# Side-chain swaps in a minibinder for ribosomal protein uL11

The target is large ribosomal subunit protein uL11 from Candidatus Thorarchaeota, possibly a single domain of it. The starting design is a helical minibinder of 67 residues.

Target sequence: MCCVRAESTASGVVLKLSEKDVIVDAMVEGGKASGGPPIGPALGPTGVNIFQVVTKINEITQPFAGLKVPVKIIVNPNDKSFEVEVGTPPTSALILKEVGAAKGSGEPNTNIVGNITLDQMKSVAKGKESDLSALTMKGAVMIISGTCGQMGVTIEGKTAKEFQAEVREGTWDAQLDEPLRE

Starting binder: PSPEARQRQYLRAMRNFVEYLEVEGDVSDATMARVKRLYREVIAEYERNGSVDMEEARRRLEAILNQ

The two are predicted to dock like this:
């Protein structure tokens, strides 16, 4: 629930609680990003130096000149630091591709649109390793299974809640005993 | 950033872009196979040499996607 650390100690200054990073997704032509919409207005409220962000976007996307490239801009609103990376599809899109479904369920508890195997979930997890907060395959699978539940995808024939309970109990540990980073 | 860090940044960006193309791109299976082959060759070049000719990889990728 609360990812905020209210640590006010050695400095003698009452620190604000840490805020979550601000994430902005955009499509840019490689090497030709600008500070205009949608990037400028999306970043303005964070107080980050938009020129520096655009410069970094162009640096990262220059090898893809001539192509439209998804970018992800991650801003820490506390110190105005930022990172830029080429974005991946959302986890839901990766799941849909794996199960061969066109769209998630509007009623995920009653309209099941697909079933994902554990091997397919591992493939999604490896594709999202840089975006997931998890350090282990087990942790990554727990995160991805939540998305499956939200979109009406069963996991090994089970609901997301059933599968997650089994993972917490260690039922799948042998199949999850591999490094997330390979 | 160091030259090594730049190379790793490029490899991550290439991986992410290949994945984007596979899921969101409107590319044929044959084109996607060529993109994946290029990516494997880029990785192999990096593993052999500690670096990749990024401009050559860019030219090859653009040629594959524009046919």
């Amino acid at each position: 629930m609360c990812c905020v650390r209210a640590e006010s100690t050695a400095s003698g200054v009452v620190l604000k609680l840490s805020e979550k990073d601000v994430i902005v997704d955009a499509m840019v032509e490689g090497g030709k990003a600008s500070g205009g919409p949608p990037i400028g207005p999306a970043l303005g409220p964070t107080g980050v130096n938009i020129f520096q962000v655009v410069t970094k976007i162009n640096e990262i996307t220059q090898p893809f000149a001539g192509l439209k490239v998804p970018v992800k801009i991650i801003v820490n609103p506390n110190d105005k630091s930022f990172e830029v990376e080429v974005g991946t599809p959302p986890t839901s899109a990766l799941i849909l591709k794996e199960v061969g479904a066109a769209k998630g369920s509007g009623e995920p508890n009653t309209n099941i649109v697909g079933n994902i195997t554990l091997d397919q979930m591992k493939s999604v997890a490896k594709g999202k390793e840089s975006d997931l907060s998890a350090l282990t395959m087990k942790g990554a699978v727990m995160i991805i299974s939540g998305t499956c539940g939200q979109m009406g995808v069963t996991i090994e024939g089970k609901t997301a809640k059933e599968f997650q309970a089994e993972v917490r109990e260690g039922t799948w540990d042998a199949q999850l005993d591999e490094p997330l980073r390979e | 950033p160091s030259p090594e860090a730049r190379q790793r940044q490029y490899l991550r960006a290439m991986r992410n872009f290949v994945e984007y193309l596979e899921v969101e791109g409107d590319v044929s299976d044959a084109t996607m196979a060529r993109v994946k082959r290029l990516y494997r060759e880029v990785i192999a070049e990096y593993e052999r040499n500690g670096s990749v000719d990024m401009e050559e990889a860019r030219r090859r990728l653009e040629a594959i996607l524009n046919q």

Helix 1 supplies most of the interface. Its Phe17 rests on a hydrophobic patch formed by target Phe64, Leu67, Val69 and Pro70, while its Tyr20 and Val23 reach toward target Met27 and Pro89, respectively. Binder Arg6, Arg15 and Glu22 form salt bridges, and helix 3 adds Leu61 and Leu65 against target Leu67.

All structures and binding effects here are computed estimates, with no experimental test behind them. Each candidate is built on the running best and compared with it. Swaps always refer to the binder.

## Helix 1 and the hydrophobic patch

Applied to the starting binder, E19I/E22V/E24V/L61Y is predicted to be highly detrimental to binding. The glutamates had touched target Leu94, Lys97 and Pro89, and binder Leu61 lay on the patch. The swaps remove the Lys97 salt bridge and add bulk at the patch, but with no reliable pose the cause cannot be narrowed down.

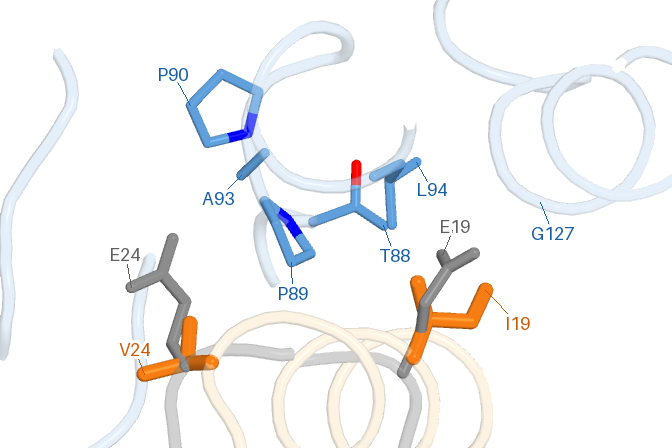
E19I and E24V overlaid on the earlier pose near target Pro89 and Leu94, with old side chains gray, new ones orange and target residues blue. Throughout, dashed lines are the polar contacts of just the one model drawn; the text follows the consensus of the predictions, so the two can differ.

Predicted binding under F17D/E62T is severely impaired, and no convincing complex emerges. Binder Glu62 only grazed target Ala65 and Gly66, whereas Phe17 covered the patch. Putting a charged aspartate among those nonpolar groups is the likelier problem, although it is not tested alone.

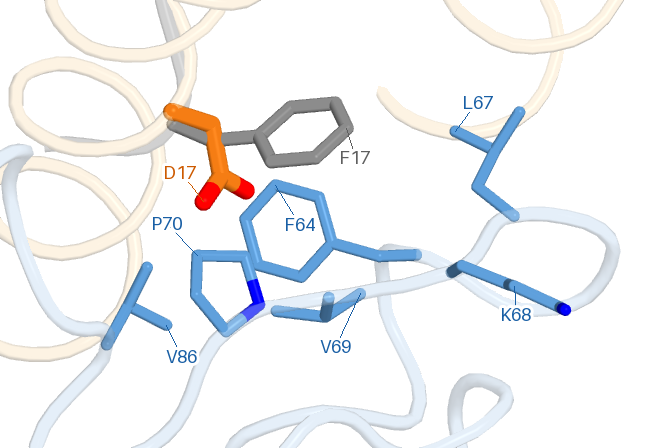
F17D overlaid on the earlier pose, with target Phe64, Leu67, Val69 and Pro70.

Per the model, binding after Y20W moves neither up nor down to any clear degree. The larger indole keeps the tyrosine's contacts with target Met27 and Pro70 and also reaches Pro89. Either ring seems to suit this surface, and the starting design remains the running best.

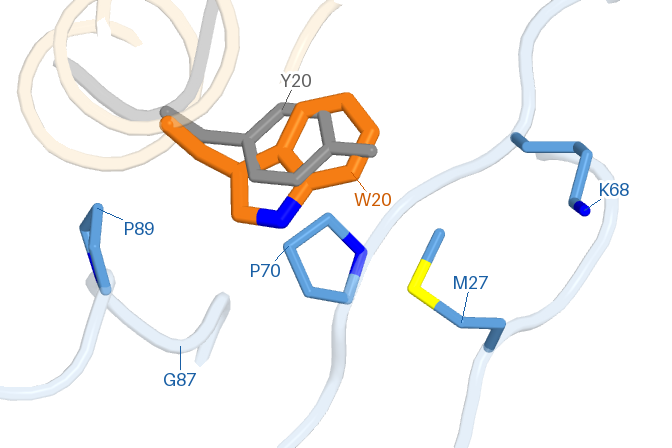
Y20W beside target Met27, Pro70 and Pro89.

With E19Q present, the binder's hold is expected to tighten. The glutamine still lies against target Leu94 and now meets Gly127 too. A neutral amide is plausibly easier to bury beside a leucine than a carboxylate, and it can still form hydrogen bonds. This becomes the running best.

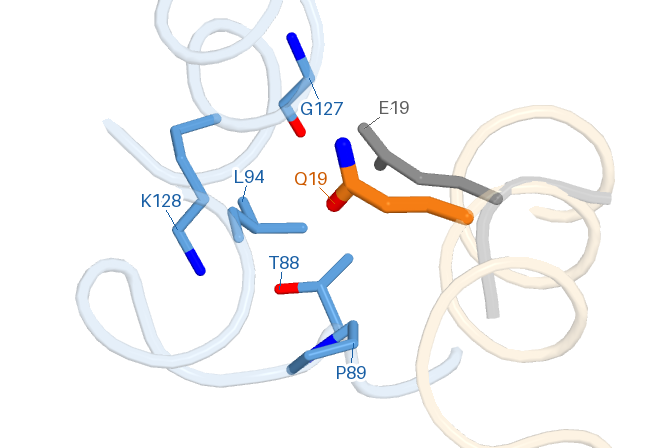
E19Q with target Leu94 and Gly127.

Y20W/L65V is predicted to benefit binding, and both swaps carry forward. In this background binder Tyr20 touched only target Pro70, and tryptophan adds Met27. Binder Val65 keeps the contact with target Leu67. Helix 3 picks up target Ala65 and Gly66, while helix 1 loses some packing on Val86 and Ala93. Y20W was neutral before E19Q, so the gain may come from the valine or from the combination.

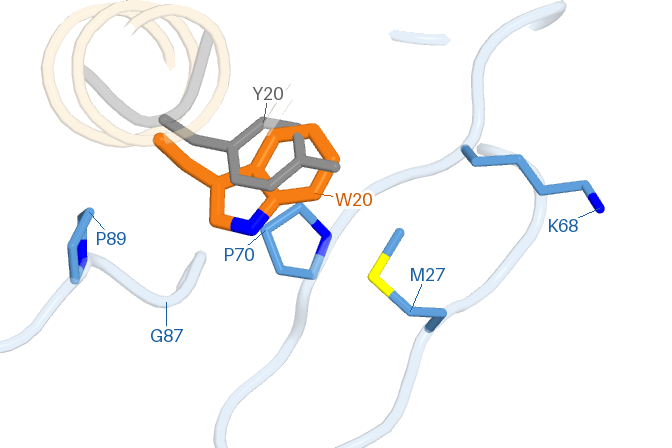
Y20W in this candidate, with target Met27 and Pro70.

## The surface around target Pro89 and Leu94

Modelled binding under Q19L is sharply impaired, with no dependable pose. Binder Gln19 sat against target Leu94 and Gly127. Leucine might seem a natural partner for Leu94, but the result suggests that this site needs a polar tip or dislikes leucine's branched shape.

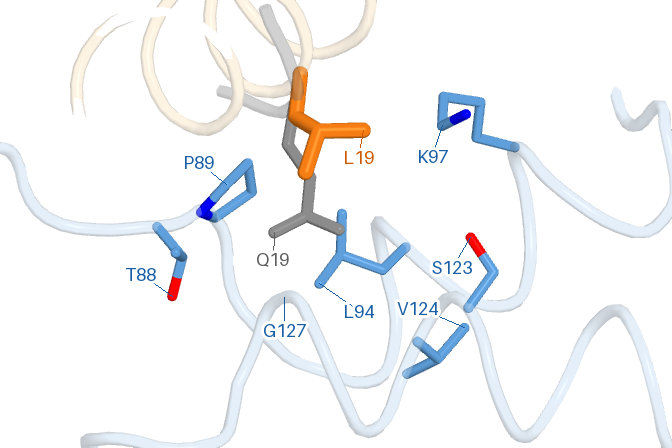
Q19L near target Leu94, Ser123 and Gly127.

After Y10V/R12Q/V23G/N66Q, computed binding moves far downward and the placement becomes uncertain. Binder Tyr10 had rested on target Pro63, and Val23 on Pro89 and Lys97. Binder Asn66 hydrogen-bonded to the target Gly66 backbone, while Arg12 hardly reached the target. Glycine removes packing and tends to destabilize helices, though any of these swaps could contribute.

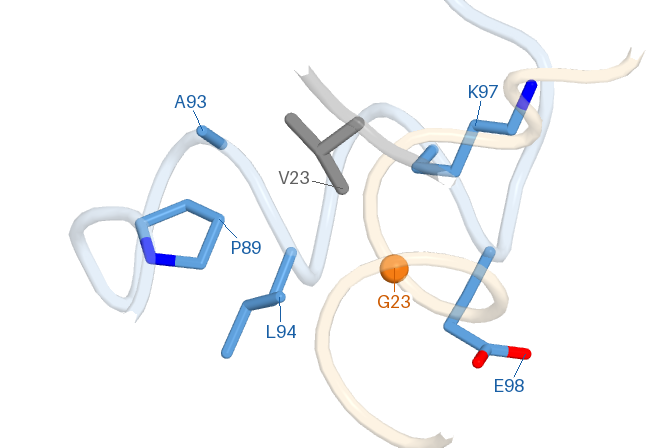
V23G overlaid on the earlier pose, near target Pro89, Ala93 and Lys97.

Given W20L/N66Y, the hold is predicted to loosen greatly, and no clear binding mode remains. The swaps take away the ring covering target Met27 and Pro70 and the amide bonded to the Gly66 backbone. Leucine may be too small to replace an aromatic face, but the two effects cannot be separated.

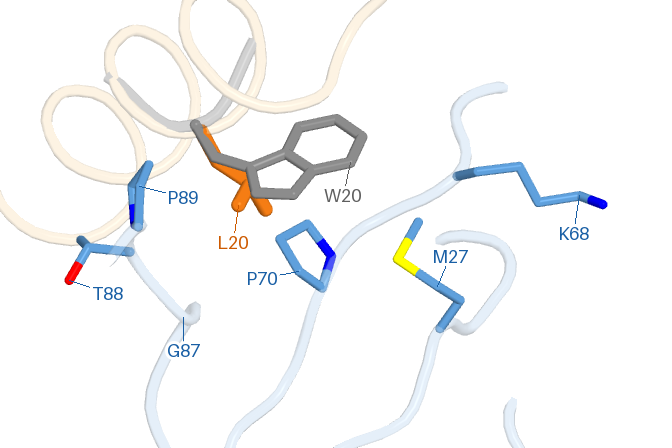
W20L overlaid on the earlier pose, with target Met27 and Pro70.

On its own, V23A is predicted to be very detrimental to binding. Alanine keeps target Pro89 but falls short of Lys97. Binder Gln19 also loses target Leu94, although Ala13 regains Val86. Valine's extra carbons apparently help seat this end of helix 1.

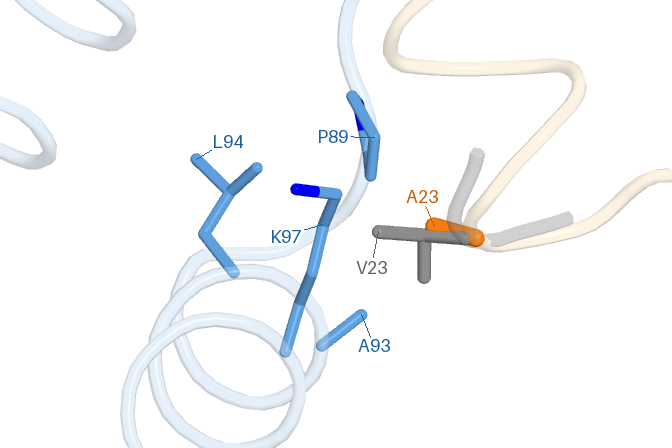
V23A among target Pro89, Ala93, Leu94 and Lys97.

## Along the length of helix 1

Binding under R6E is computed to be heavily impaired. Arginine formed a salt bridge with target Glu59, whereas glutamate finds no stable partner and is probably repelled. Binder Arg58 also loses its contact with target Ala65, and a new touch between binder Trp20 and target Pro89 does not compensate.

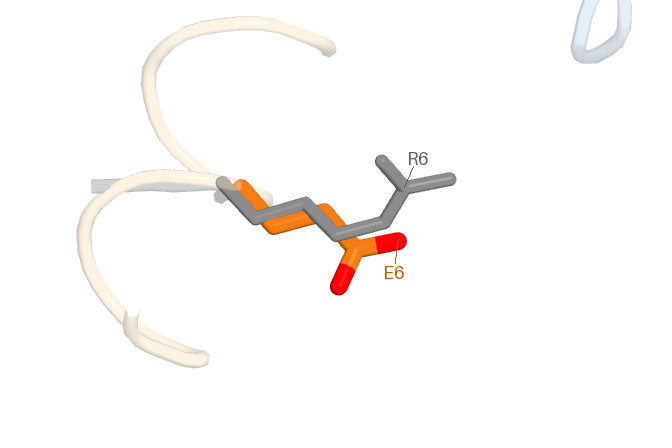
R6E with the old binder overlaid on the new pose, where no target residue is near enough to draw.

Per the model, R6L/Q9F/A13L/Q19P sends binding steeply downward, leaving no trustworthy pose. The swaps remove the salt bridge to target Glu59 and binder Gln9's hydrogen bond to target Lys56. They also enlarge the small residue facing target Phe64 and put a proline inside helix 1. Each is a plausible liability.

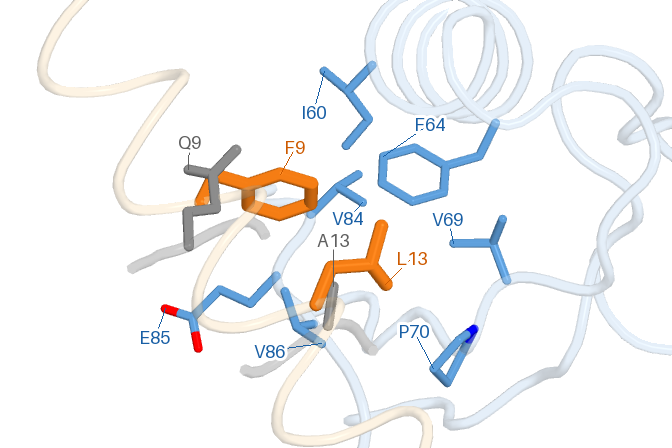
A13L and Q9F near target Ile60, Phe64 and Val86.

With M14A/R15F/N16L/E24H, the hold is expected to loosen drastically, and the binder has no well-defined position. Binder Met14 had touched target Phe64, and Glu24 target Pro89. Binder Arg15 paired with target Glu129 and bonded to the Lys126 backbone, while binder Asn16 bonded to the target Val86 backbone. Phenylalanine and leucine side chains cannot supply these polar links, which may explain part of the loss.

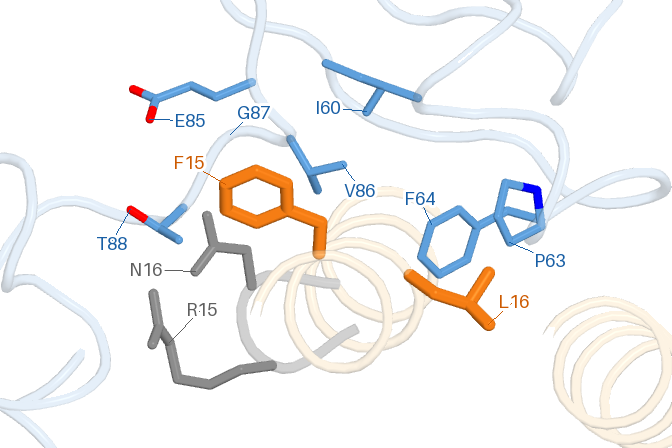
R15F and N16L overlaid on the earlier pose, with target Phe64, Val86 and Thr88.

A13N/Q19A/W20Y/V23A is predicted to be detrimental to binding. Binder Asn13 keeps target Phe64 and adds a backbone hydrogen bond to Val86, and Tyr20 preserves the ring contacts. However, binder Ala19 trades target Leu94 and Gly127 for Pro89, and Ala23 again misses Lys97. The drop is milder than with V23A alone, so another swap may partly offset it.

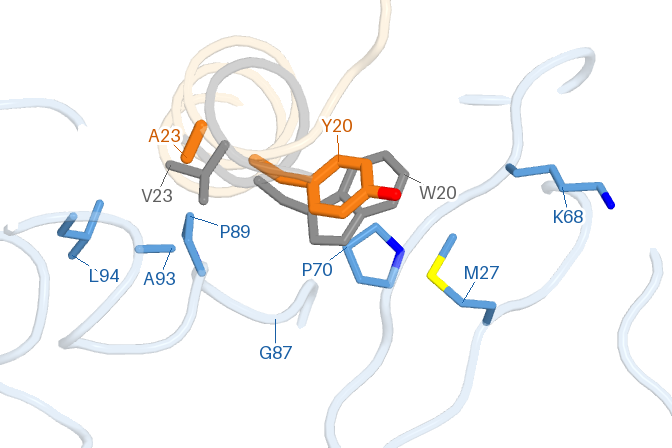
W20Y and V23A with target Met27, Pro70 and Pro89.

## Helix 3 and the polar rim

Predicted binding under E22L/T31A/E62I/V65L is improved, making this the running best. Binder Leu22 lies against target Lys97, as the glutamate did. Binder Ile62 shifts from target Gly66 to Leu67, a sensible nonpolar match, while the restored Leu65 only brushes Leu67. Position 31, in helix 2, stays out of contact.

Elsewhere, binder Gln19 gains a hydrogen bond to the target Ser123 backbone, and Tyr10 and Val23 reach target Phe64 and Ala93, respectively. Binder Leu61 loses target Phe64, and Asn66 loses its backbone bond. No single swap can be credited.

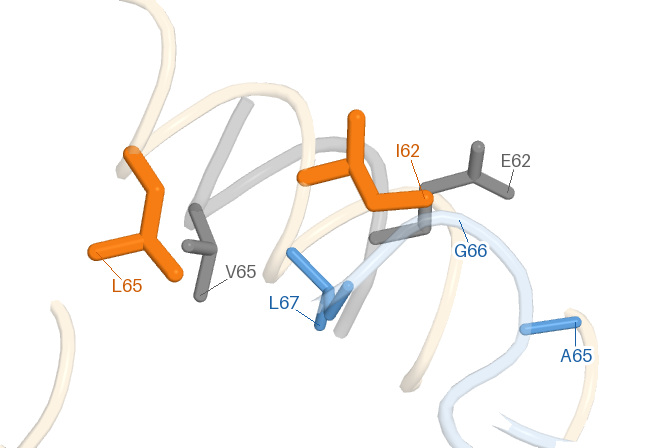
E62I and V65L beside target Ala65, Gly66 and Leu67.

After R6M/R15H/Q19L/E24Q, modelled binding moves far downward, without a credible pose. Binder Glu24 had no lasting contact, but Arg6 touched target Glu59, Arg15 paired with Glu129, and Gln19 bonded to the Ser123 backbone. Q19L was already damaging alone and may be enough to account for this.

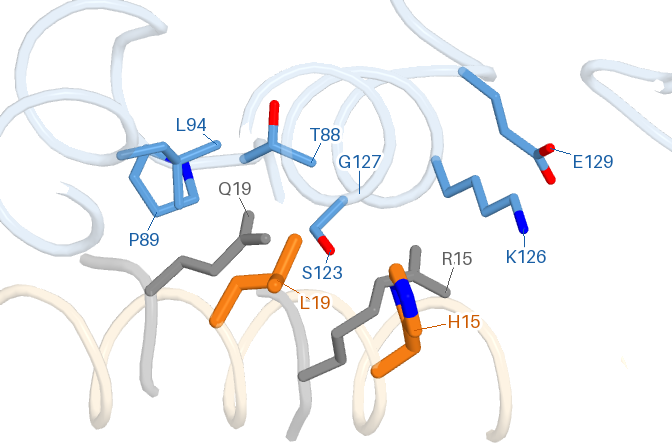
Q19L and R15H near target Leu94, Ser123, Lys126 and Glu129.

Provided N16K is present, the hold is predicted to tighten, and the swap is kept. Lysine retains the packing on target Val86 and Thr88, exchanges the Val86 backbone hydrogen bond for one to Gly127, and forms a salt bridge with Glu129. A long aliphatic stem with a positive tip seems to serve both surfaces. Binder Arg15 gives up target Glu129 and the Lys126 backbone, while binder Arg8 and Arg12 meet the target's C-terminal end, despite Arg12 nearing the like-charged Arg181.

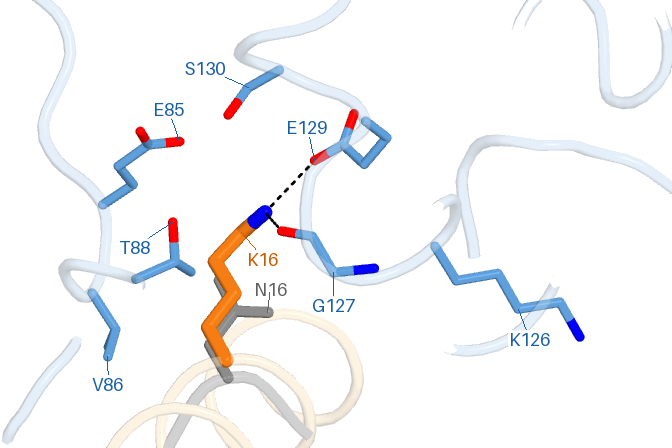
N16K with target Val86, Thr88, Gly127 and Glu129.

R12E/K16I is predicted to be strongly detrimental to binding, and the pose becomes unreliable. Glutamate could relieve the repulsion from target Arg181, but it replaces an arginine that bonded to the backbone of acidic Glu182. Isoleucine cannot keep the lysine's links to target Gly127 and Glu129. Either change could be responsible.

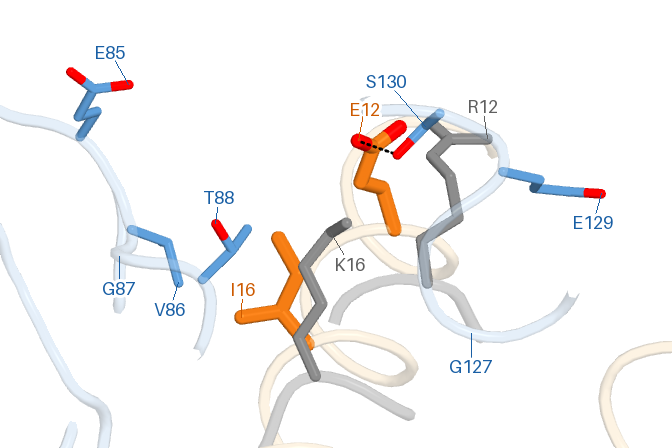
K16I and R12E with target Val86, Thr88 and Glu129.

Computed binding under L11H/R15Q/Q19V/W20L is greatly impaired, again with no settled pose. Binder Leu11 was marginal, but Arg15 had paired with target Glu182 and bonded to Ser123. The other swaps remove the amide at target Ser123 and the ring on Met27 and Pro70, so several losses probably add up.

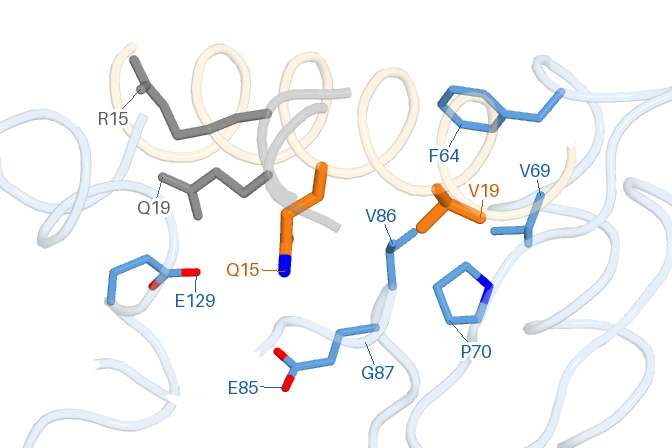
R15Q and Q19V overlaid on the earlier pose, with target Phe64, Val86 and Glu129.

## The assembled interface

The best design overall is the N16K candidate, which carries N16K/E19Q/Y20W/E22L/T31A/E62I relative to the start. It is predicted to bind far better than the starting design, with a confidently modelled interface.

Final binder: PSPEARQRQYLRAMRKFVQWLLVEGDVSDAAMARVKRLYREVIAEYERNGSVDMEEARRRLIAILNQ

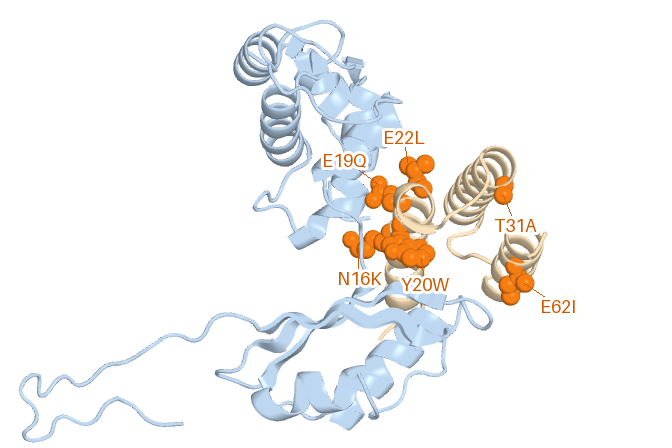
The final complex, with the target pale blue, the binder pale orange and side chains that differ from the start as orange spheres.

The predictions favor a nonpolar core on the binder: Phe17 on the target's Phe64 patch, tryptophan or tyrosine at 20 over target Met27 and Pro70, and valine at 23 against target Pro89 and Lys97. Aliphatic side chains at binder positions 61, 62 and 65 cover target Leu67, though their individual contributions are unresolved.

Around that core, the predictions favor glutamine at binder position 19, between target Leu94 and the Ser123 backbone, and lysine at 16, reaching target Glu129. Binder Arg15 is present in every improved design, and Arg6 appears worth keeping, although its contact with target Glu59 does not persist in the final model.

The clearest swaps to avoid, each predicted to be costly alone, are glutamate at 6, leucine at 19 and alanine at 23. Evidence from combined swaps also argues, less firmly, against a charge at 17, a nonaromatic residue at 20, and purely hydrophobic side chains at 15 and 16.